Antibody substitutions at the surface of an AraC family ligand binding domain

The surface covered by this antibody Fv consisted of several beta strands and their neighbouring loops, with a mixture of aromatic, aliphatic and charged side chains. It belonged to an AraC family ligand binding domain-containing protein from Gammaproteobacteria, and the sequence used may be just one domain. Every structure and binding outcome here was predicted, and nothing was measured.

Target sequence: YPFDLEFIAGLTQCEKGNYLDSIVDRQQGMHGYMLQLTTFGRGSVFDGKHDFTAHRGQLLLFTPNAVQHYHRHPESQYWHYKWVYFLPNPK

Starting antibody: VH: EVKLVESGGGLVQPGGSLKLSCATSGFTIGKSYMYWVRQNSEKRLEWVAFIMSYTGEIFYADIVKGRFTISRDNAKNTLYLQMSRLKSEDTAMYYCTRVGFETIGPGETVLYFDDWGQGTLVTVSA VL: DIQMTQTTSSLSASLGDRVTISCRASQDISKRLNWYQQKPDGTVKLLIFYASKLQSGVPSRFSGSGSGTDYSLTISNLEQEDIATYFCQQLSIYSATFGGGTKLEIL

Computed backbone of the complex, before any changes:
């Protein structure tokens, strides 16, 4: 379905104990770009070299094949983020 | 080819201590998310402790907090569970498990226990 | 925490039969539901993840379905090796919750 391959957007509302309270661990990343904006709470992120906390208002960019390793910060009751995923130009 | 082998179970009196080991091969334990899960005499499965990959951050089920300690030795590819102040309700078969991940969409992954050991029996009785 | 319920604790069936094992979550888990098989010797393996996805190496006679709070495991064409206890499970990063299990016996 070509429409689904160009641009996908979502909202992930992790809360301690709900079914979204999970981990993303993609050592080979994804083929496309992922932009994430933290809107509430805090996230724990590992980029392959450094640990850092995603705070409200911070924008993260995951480039193609970049390591994706993140989950709700254990000391935060929530981690809400909006995201968009889009494929790179052909090359 | 992934293998997990628990050991260290046995008979112990209430208030006693026991250290379980989970020897692993076929993967790097420091890059994996590992659980201890137990099955009691009523055959119910319940999680006990969890250690994260890389950071080594640790979590416990409420019923064991303050009494059990999970740890790992990355050089030996071995997971441990140190149990103290054991109670009769701690009698169970103890399994170590590895967490697997599956991407189901750009913003979504799902989790499951993709590999289990054979278990080691802990019996706490007077 | 999310509670998982398997109301049927045991089932009896014949070789070649089709059986369905049910599992209910205390709240919507959006297909984050796994099924495990525990053989009589105590060995456990993953059968199904994400409600309906078959783990590598698992026979195709096993299938899963469901959404929301209600899920099921179906075993078609029962074989002797299918004597086991079957557990459903919801897994989040900080906790795991299992159903009480359904023991399958073959007549």
């Amino acid at each position: 379905y070509p429409f689904d391959l160009e641009f996908i957007a979502g909202l992930t509302q992790c809360e301690k104990g709900n079914y979204l309270d999970s981990i993303v661990d993609r050592q080979q990343g994804m083929h496309g770009y992922m932009l994430q904006l933290t809107t509430f709470g805090r996230g724990s992120v590992f980029d392959g070299k450094h640990d850092f906390t995603a705070h409200r208002g911070q924008l993260l960019l995951f480039t193609p094949n970049a390591v994706q390793h993140y989950h709700r910060h254990p000391e935060s009751q929530y981690w809400h983020y909006k995201w968009v995923y889009f494929l790179p130009n052909p090359k | 080819e992934v293998k997990l082998v628990e050991s260290g179970g046995g008979l112990v009196q209430p208030g006693g201590s026991l250290k379980l080991s989970c020897a692993t091969s076929g993967f790097t334990i420091g890059k994996s998310y590992m659980y201890w899960v137990r099955q009691n005499s009523e055959k119910r499965l319940e999680w006990v402790a969890f250690i994260m990959s890389y950071t080594g951050e640790i979590f416990y089920a409420d019923i064991v907090k303050g009494r059990f300690t999970i740890s790992r030795d990355n050089a030996k590819n071995t997971l441990y569970l140190q149990m103290s102040r054991l109670k009769s309700e701690d009698t169970a078969m103890y399994y170590c498990t590895r967490v697997g991940f599956e991407t189901i969409g750009p913003g979504e992954t799902v989790l499951y226990f993709d590999d289990w050991g054979q278990g080691t029996l802990v019996t706490v009785s007077a | 925490d999310i509670q998982m319920t398997q109301t049927t604790s045991s089932l009896s069936a014949s070789l070649g039969d089709r059986v369905t094992i049910s599992c209910r979550a205390s709240q919507d888990i959006s297909k984050r539901l796994n099924w495990y098989q525990q053989k009589p010797d105590g060995t456990v393996k993953l059968l199904i993840f994400y409600a309906s996805k078959l783990q590598s190496g698992v026979p195709s006679r096993f299938s899963g379905s469901g959404s929301g709070t209600d899920y099921s495991l179906t075993i078609s064409n029962l074989e002797q090796e299918d004597i086991a206890t079957y557990f459903c499970q919801q897994l989040s990063i900080y906790s795991a919750t299992f159903g009480g299990g359904t023991k399958l016996e073959i007549l």

Residues are numbered sequentially along each chain, not by an antibody numbering scheme. Each mutant was made from, and compared with, the best design up to that point, called the reference.

1. The binder bearing heavy-chain Y33H was predicted to stick to the target far better than the starting design. In CDR-H1, the tyrosine had lain against target I23, D25 and H69, hydrogen bonding to the latter two. The smaller histidine kept the I23 contact and the D25 bond, while heavy-chain M52 now reached target I23 and H69 and heavy-chain E57 bonded to target H71. Removing bulk may have let CDR-H2 settle closer. This mutant became the reference.

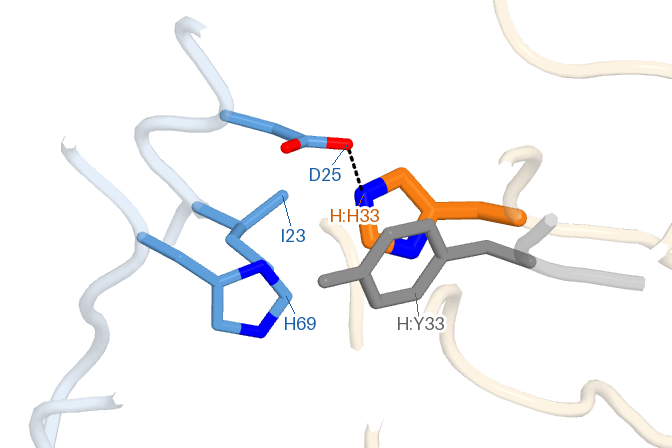
Heavy-chain Y33H beside target I23, D25 and H69, with the old side chain in gray, the new one in orange and target residues in blue. Each close-up shows one of several predicted models, with close polar atoms joined by dashes; the discussion ignores those that don't recur across predictions.

2. Under heavy-chain Y54H/T55F/F101W and light-chain S92T, the modelled interface became much weaker. Heavy-chain H54 lost the tyrosine's hydrogen bond to target Q27, and W101 bonded to the backbone of target D25 but gave up packing against V24 and R26. Heavy-chain F55 added contact with target D51, whereas light-chain T92 lost a bond to the backbone of target D21. No single substitution could be blamed, and none was kept.

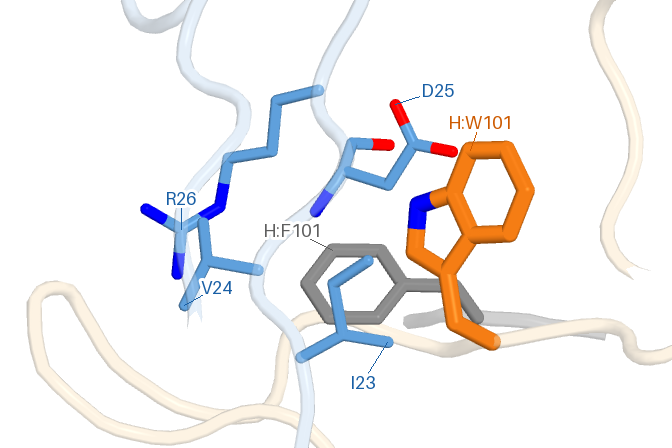
Heavy-chain F101W with target I23, V24, D25 and R26.

3. Carrying heavy-chain G107T, the binder was expected to bind better than the reference. This CDR-H3 glycine had only grazed target W83. Threonine hydrogen bonded to target T12 and rested against Y81 and W83, although heavy-chain T103 lost its bond to target R26. A hydroxyl paired with a methyl group probably suited a site offering both a polar partner and aromatic rings. The substitution was carried forward.

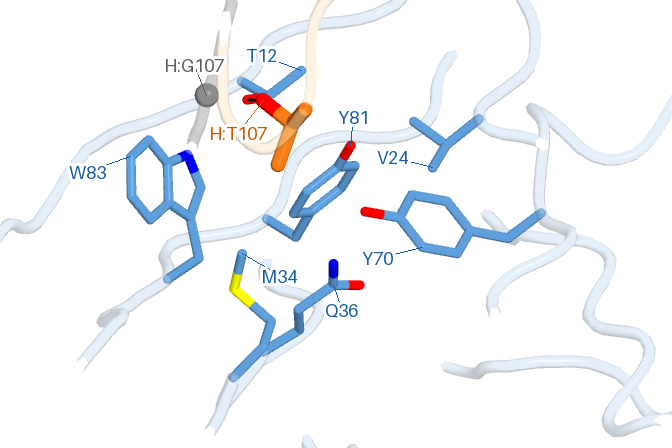
Heavy-chain G107T among target T12, V24, M34, Q36, Y70, Y81 and W83.

4. Once heavy-chain H33Y was made, the binder was predicted to grip the target more loosely. The restored tyrosine touched target H69 again, but heavy-chain M52 lost its packing there and S53 lost its hydrogen bonds to that residue. The larger ring seemed to compete with CDR-H2 for space, so histidine stayed.

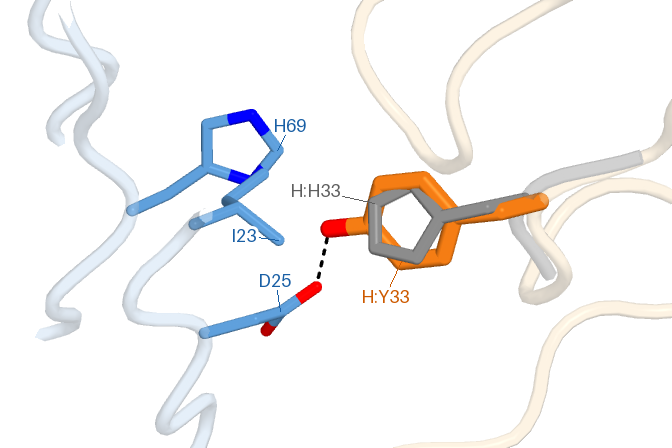
Heavy-chain H33Y beside target I23, D25 and H69.

5. Heavy-chain G105D weakened computed binding. Both residues bonded to target R26 through their backbone, and the aspartate formed no salt bridge. Nearby, heavy-chain T103 regained its bond to target R26 while T109 lost one to target S22. These exchanges did not clearly explain the loss, and the glycine remained.

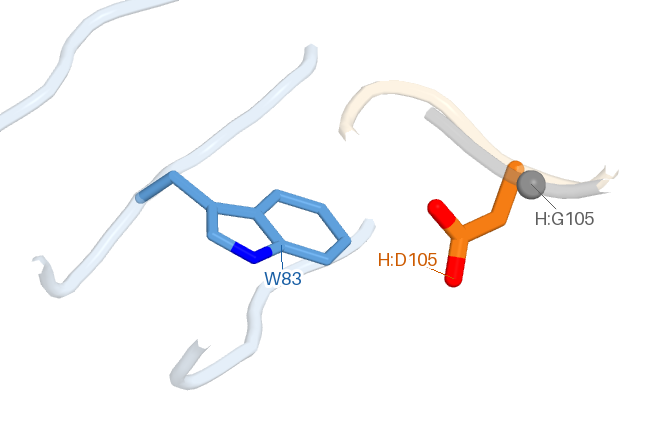
Heavy-chain G105D near target W83.

6. Introduced into the reference, light-chain Y94F produced no net change in predicted binding. The CDR-L3 tyrosine had hydrogen bonded to target H71 and the backbone of R72. Phenylalanine lacked those bonds but lay against target D21, H71 and P74, suggesting that the hydroxyl was dispensable. The reference was unchanged.

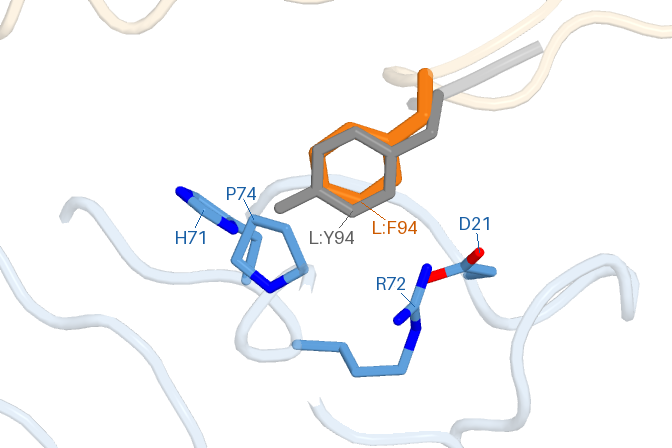
Light-chain Y94F with target D21, H71, R72 and P74.

7. The binder bearing heavy-chain D114E was predicted to stick about as well as the reference. Neither acidic side chain made lasting contact with the target from this CDR-H3 position, so the extra methylene presumably mattered little. It was not adopted.

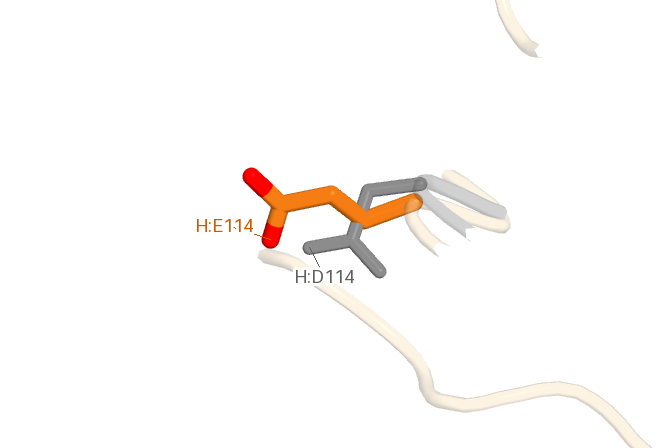
Heavy-chain D114E, with no target residue close enough to be drawn.

8. Under heavy-chain T107E/E108L and light-chain R32E/Y94I, the computed interface became far weaker. Heavy-chain E107 lost the bond to target T12 and put a charge against M34 and W83, while L108 no longer packed against target L20. Light-chain E32 still touched target Y19, but I94 lost the bonds to target H71 and R72. A carboxylate in hydrophobic surroundings was one plausible cost, though it was not isolated. The set was discarded.

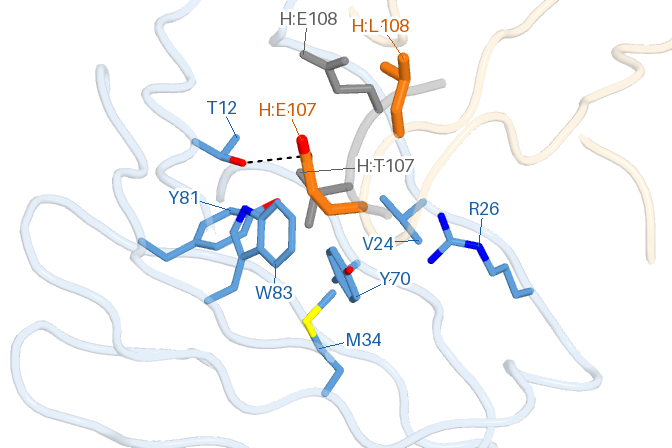
Heavy-chain T107E/E108L with target T12, V24, R26, M34, Y70, Y81 and W83.

9. Carrying heavy-chain H33S, the binder was expected to bind much like the reference. Serine made no persistent target contact, giving up the histidine's packing against target I23 and its bond to D25. The earlier gain at this position therefore probably came more from removing tyrosine than from anything histidine added. Histidine was retained.

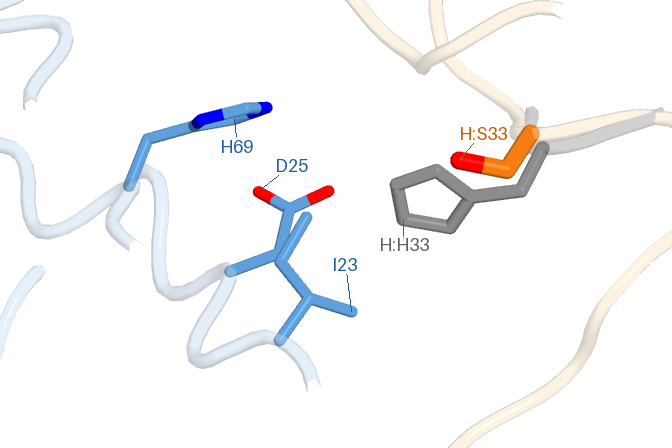
Heavy-chain H33S beside target I23, D25 and H69.

10. Once light-chain Y94Q was made, the modelled grip was about as tight as before. Glutamine bonded to target R72 but lost the H71 bond and the ring's packing against R72 and P74, while light-chain I93 gained contact with target H71. The aromatic ring appeared as replaceable as the hydroxyl, and the reference stood.

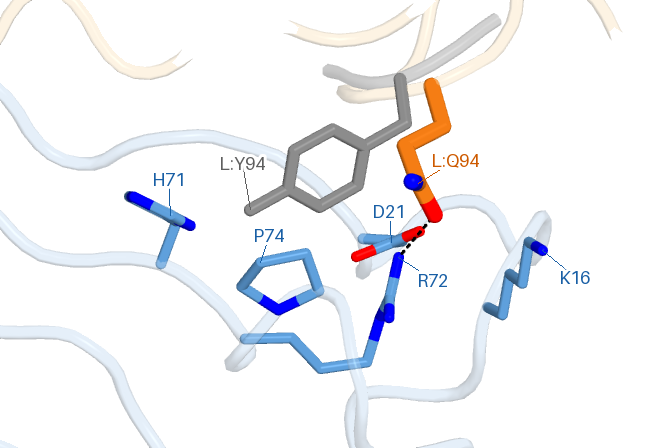
Light-chain Y94Q with target K16, D21, H71, R72 and P74.

11. Heavy-chain S53K greatly weakened predicted binding. The CDR-H2 serine had hydrogen bonded to target D25 and H69. Lysine formed a salt bridge with D25 but lost the H69 bonds, and light-chain I93 lost its backbone bond to target D21. The long side chain probably fitted poorly and shifted the antibody, a cost that a favorable charge pair could not repay. Serine stayed.

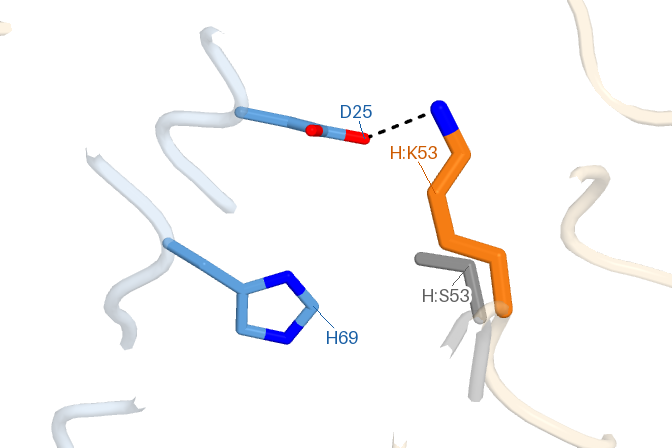
Heavy-chain S53K between target D25 and H69.

12. Introduced into the reference, heavy-chain T107I produced a loss in computed binding. Isoleucine packed against target M34 and W83 but could not make threonine's bond to T12. The loop also rearranged, with the backbone of heavy-chain I107 bonding to target R26 in place of G105. Hydrophobic contact alone seemed insufficient here, and threonine was kept.

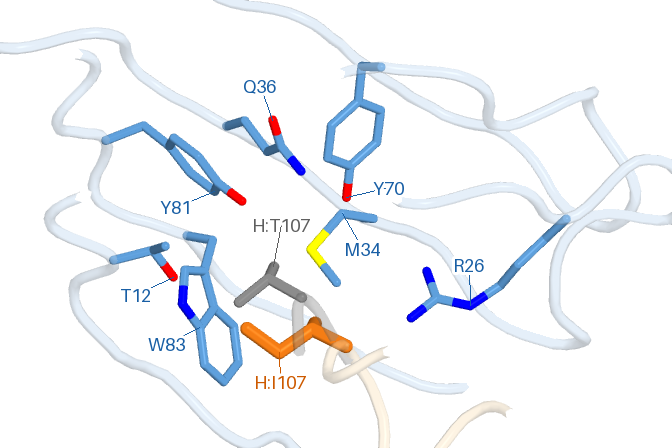
Heavy-chain T107I among target T12, R26, M34, Q36, Y70, Y81 and W83.

13. The binder bearing heavy-chain E57K/F101L/G105S and light-chain S92I was predicted to stick better than the reference. Heavy-chain K57 traded a hydrogen bond to target H71 for a salt bridge with D51. Light-chain I92 extended the serine's contact with target D21 to G17 and Y19. Heavy-chain S105 kept the backbone bond to target R26, while L101 only brushed the target. The charge pair and broader packing may both have helped, but their effects could not be separated. All four substitutions entered the reference.

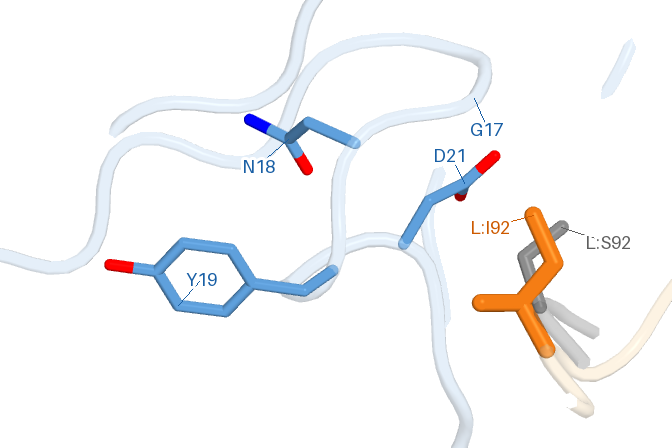
Light-chain S92I against target G17, N18, Y19 and D21.

14. Under heavy-chain Y54T, the modelled interface became neither stronger nor weaker. Threonine kept contact with target F46, and heavy-chain K31 took over at target Q27. Heavy-chain S53 lost its bonds to target H69, so those bonds were apparently not essential by themselves. The tyrosine remained.

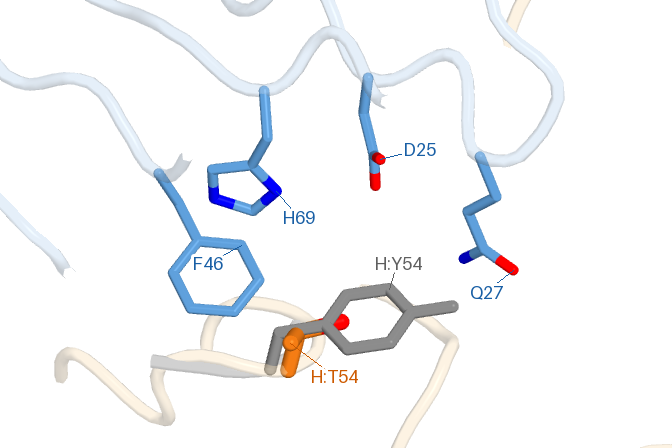
Heavy-chain Y54T with target D25, Q27, F46 and H69.

15. Carrying heavy-chain E108K and light-chain I29W/I92R/Y94F, the binder was expected to bind far worse. Light-chain W29 gained packing against target N18, Y19 and D21, but R92 exchanged the isoleucine's packing for a backbone contact, a hydrogen bond to target G17. Heavy-chain K108 lost contact with target L20, and T107 lost its bond to target T12. Light-chain Y94F had been neutral alone in an earlier reference, so the other substitutions were likelier causes. None was retained.

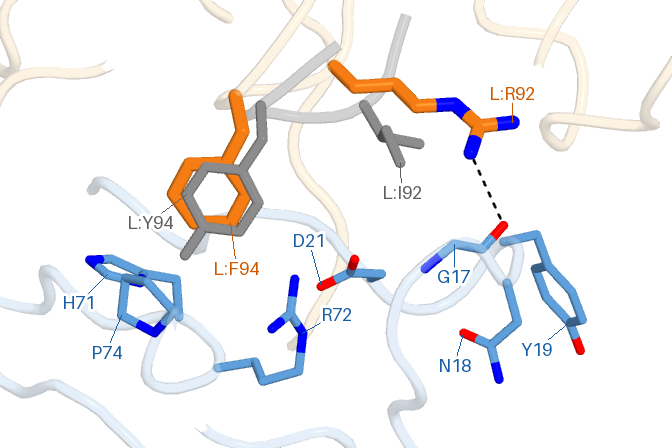
Light-chain Y94F/I92R with target G17, N18, Y19, D21, H71, R72 and P74.

16. Once heavy-chain Y54H/T103S/S105P/T107G was made, the binder was predicted to grip more loosely. Heavy-chain H54 and S103 preserved their predecessors' contacts. However, P105 lost the backbone bond to target R26, and G107 gave up the bond to target T12 and the packing against M34, Y81 and W83. Losing threonine 107 fitted the earlier single substitutions, though it need not have been the only cause. The reference was kept.

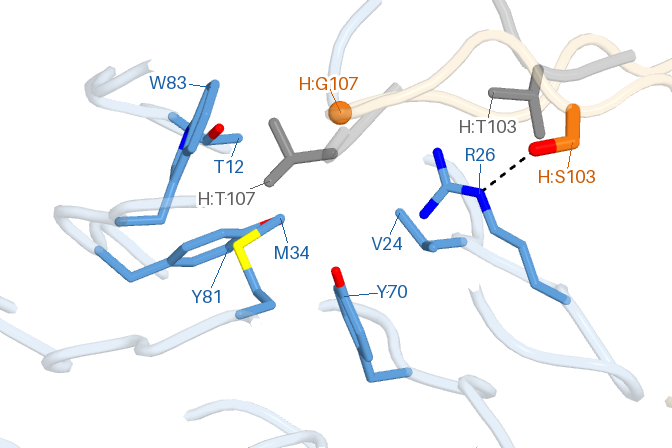
Heavy-chain T107G/T103S with target T12, V24, R26, M34, Y70, Y81 and W83.

The best design overall was mutant 13, which carried heavy-chain Y33H/E57K/F101L/G105S/G107T and light-chain S92I. It was predicted to bind far better than the starting antibody, with a confidently modelled interface.

Final antibody: VH: EVKLVESGGGLVQPGGSLKLSCATSGFTIGKSHMYWVRQNSEKRLEWVAFIMSYTGKIFYADIVKGRFTISRDNAKNTLYLQMSRLKSEDTAMYYCTRVGLETISPTETVLYFDDWGQGTLVTVSA VL: DIQMTQTTSSLSASLGDRVTISCRASQDISKRLNWYQQKPDGTVKLLIFYASKLQSGVPSRFSGSGSGTDYSLTISNLEQEDIATYFCQQLIIYSATFGGGTKLEIL

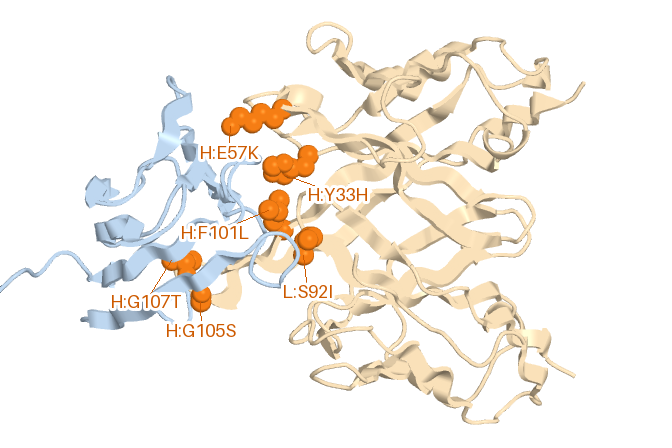
The final complex, with the target in pale blue, the binder in pale orange and side chains that differ from the start as orange spheres.

Around target I23, D25 and H69, the predictions favored modest side chains: histidine or serine at heavy-chain 33, and serine at 53. In CDR-H3, they favored threonine at heavy-chain 107, bonding to target T12 beside the aromatic rings, with neighbouring backbone groups holding target R26. Lysine at heavy-chain 57 opposite target D51 and isoleucine at light-chain 92 against target Y19 were supported only as part of a group. Heavy-chain 54 and 114 and light-chain 94 tolerated the single substitutions tried.

The predictions argued against heavy-chain tyrosine at 33, lysine at 53, aspartate at 105 and isoleucine at 107. On this surface, a side chain that fitted its space appeared to matter more than one that merely added a contact.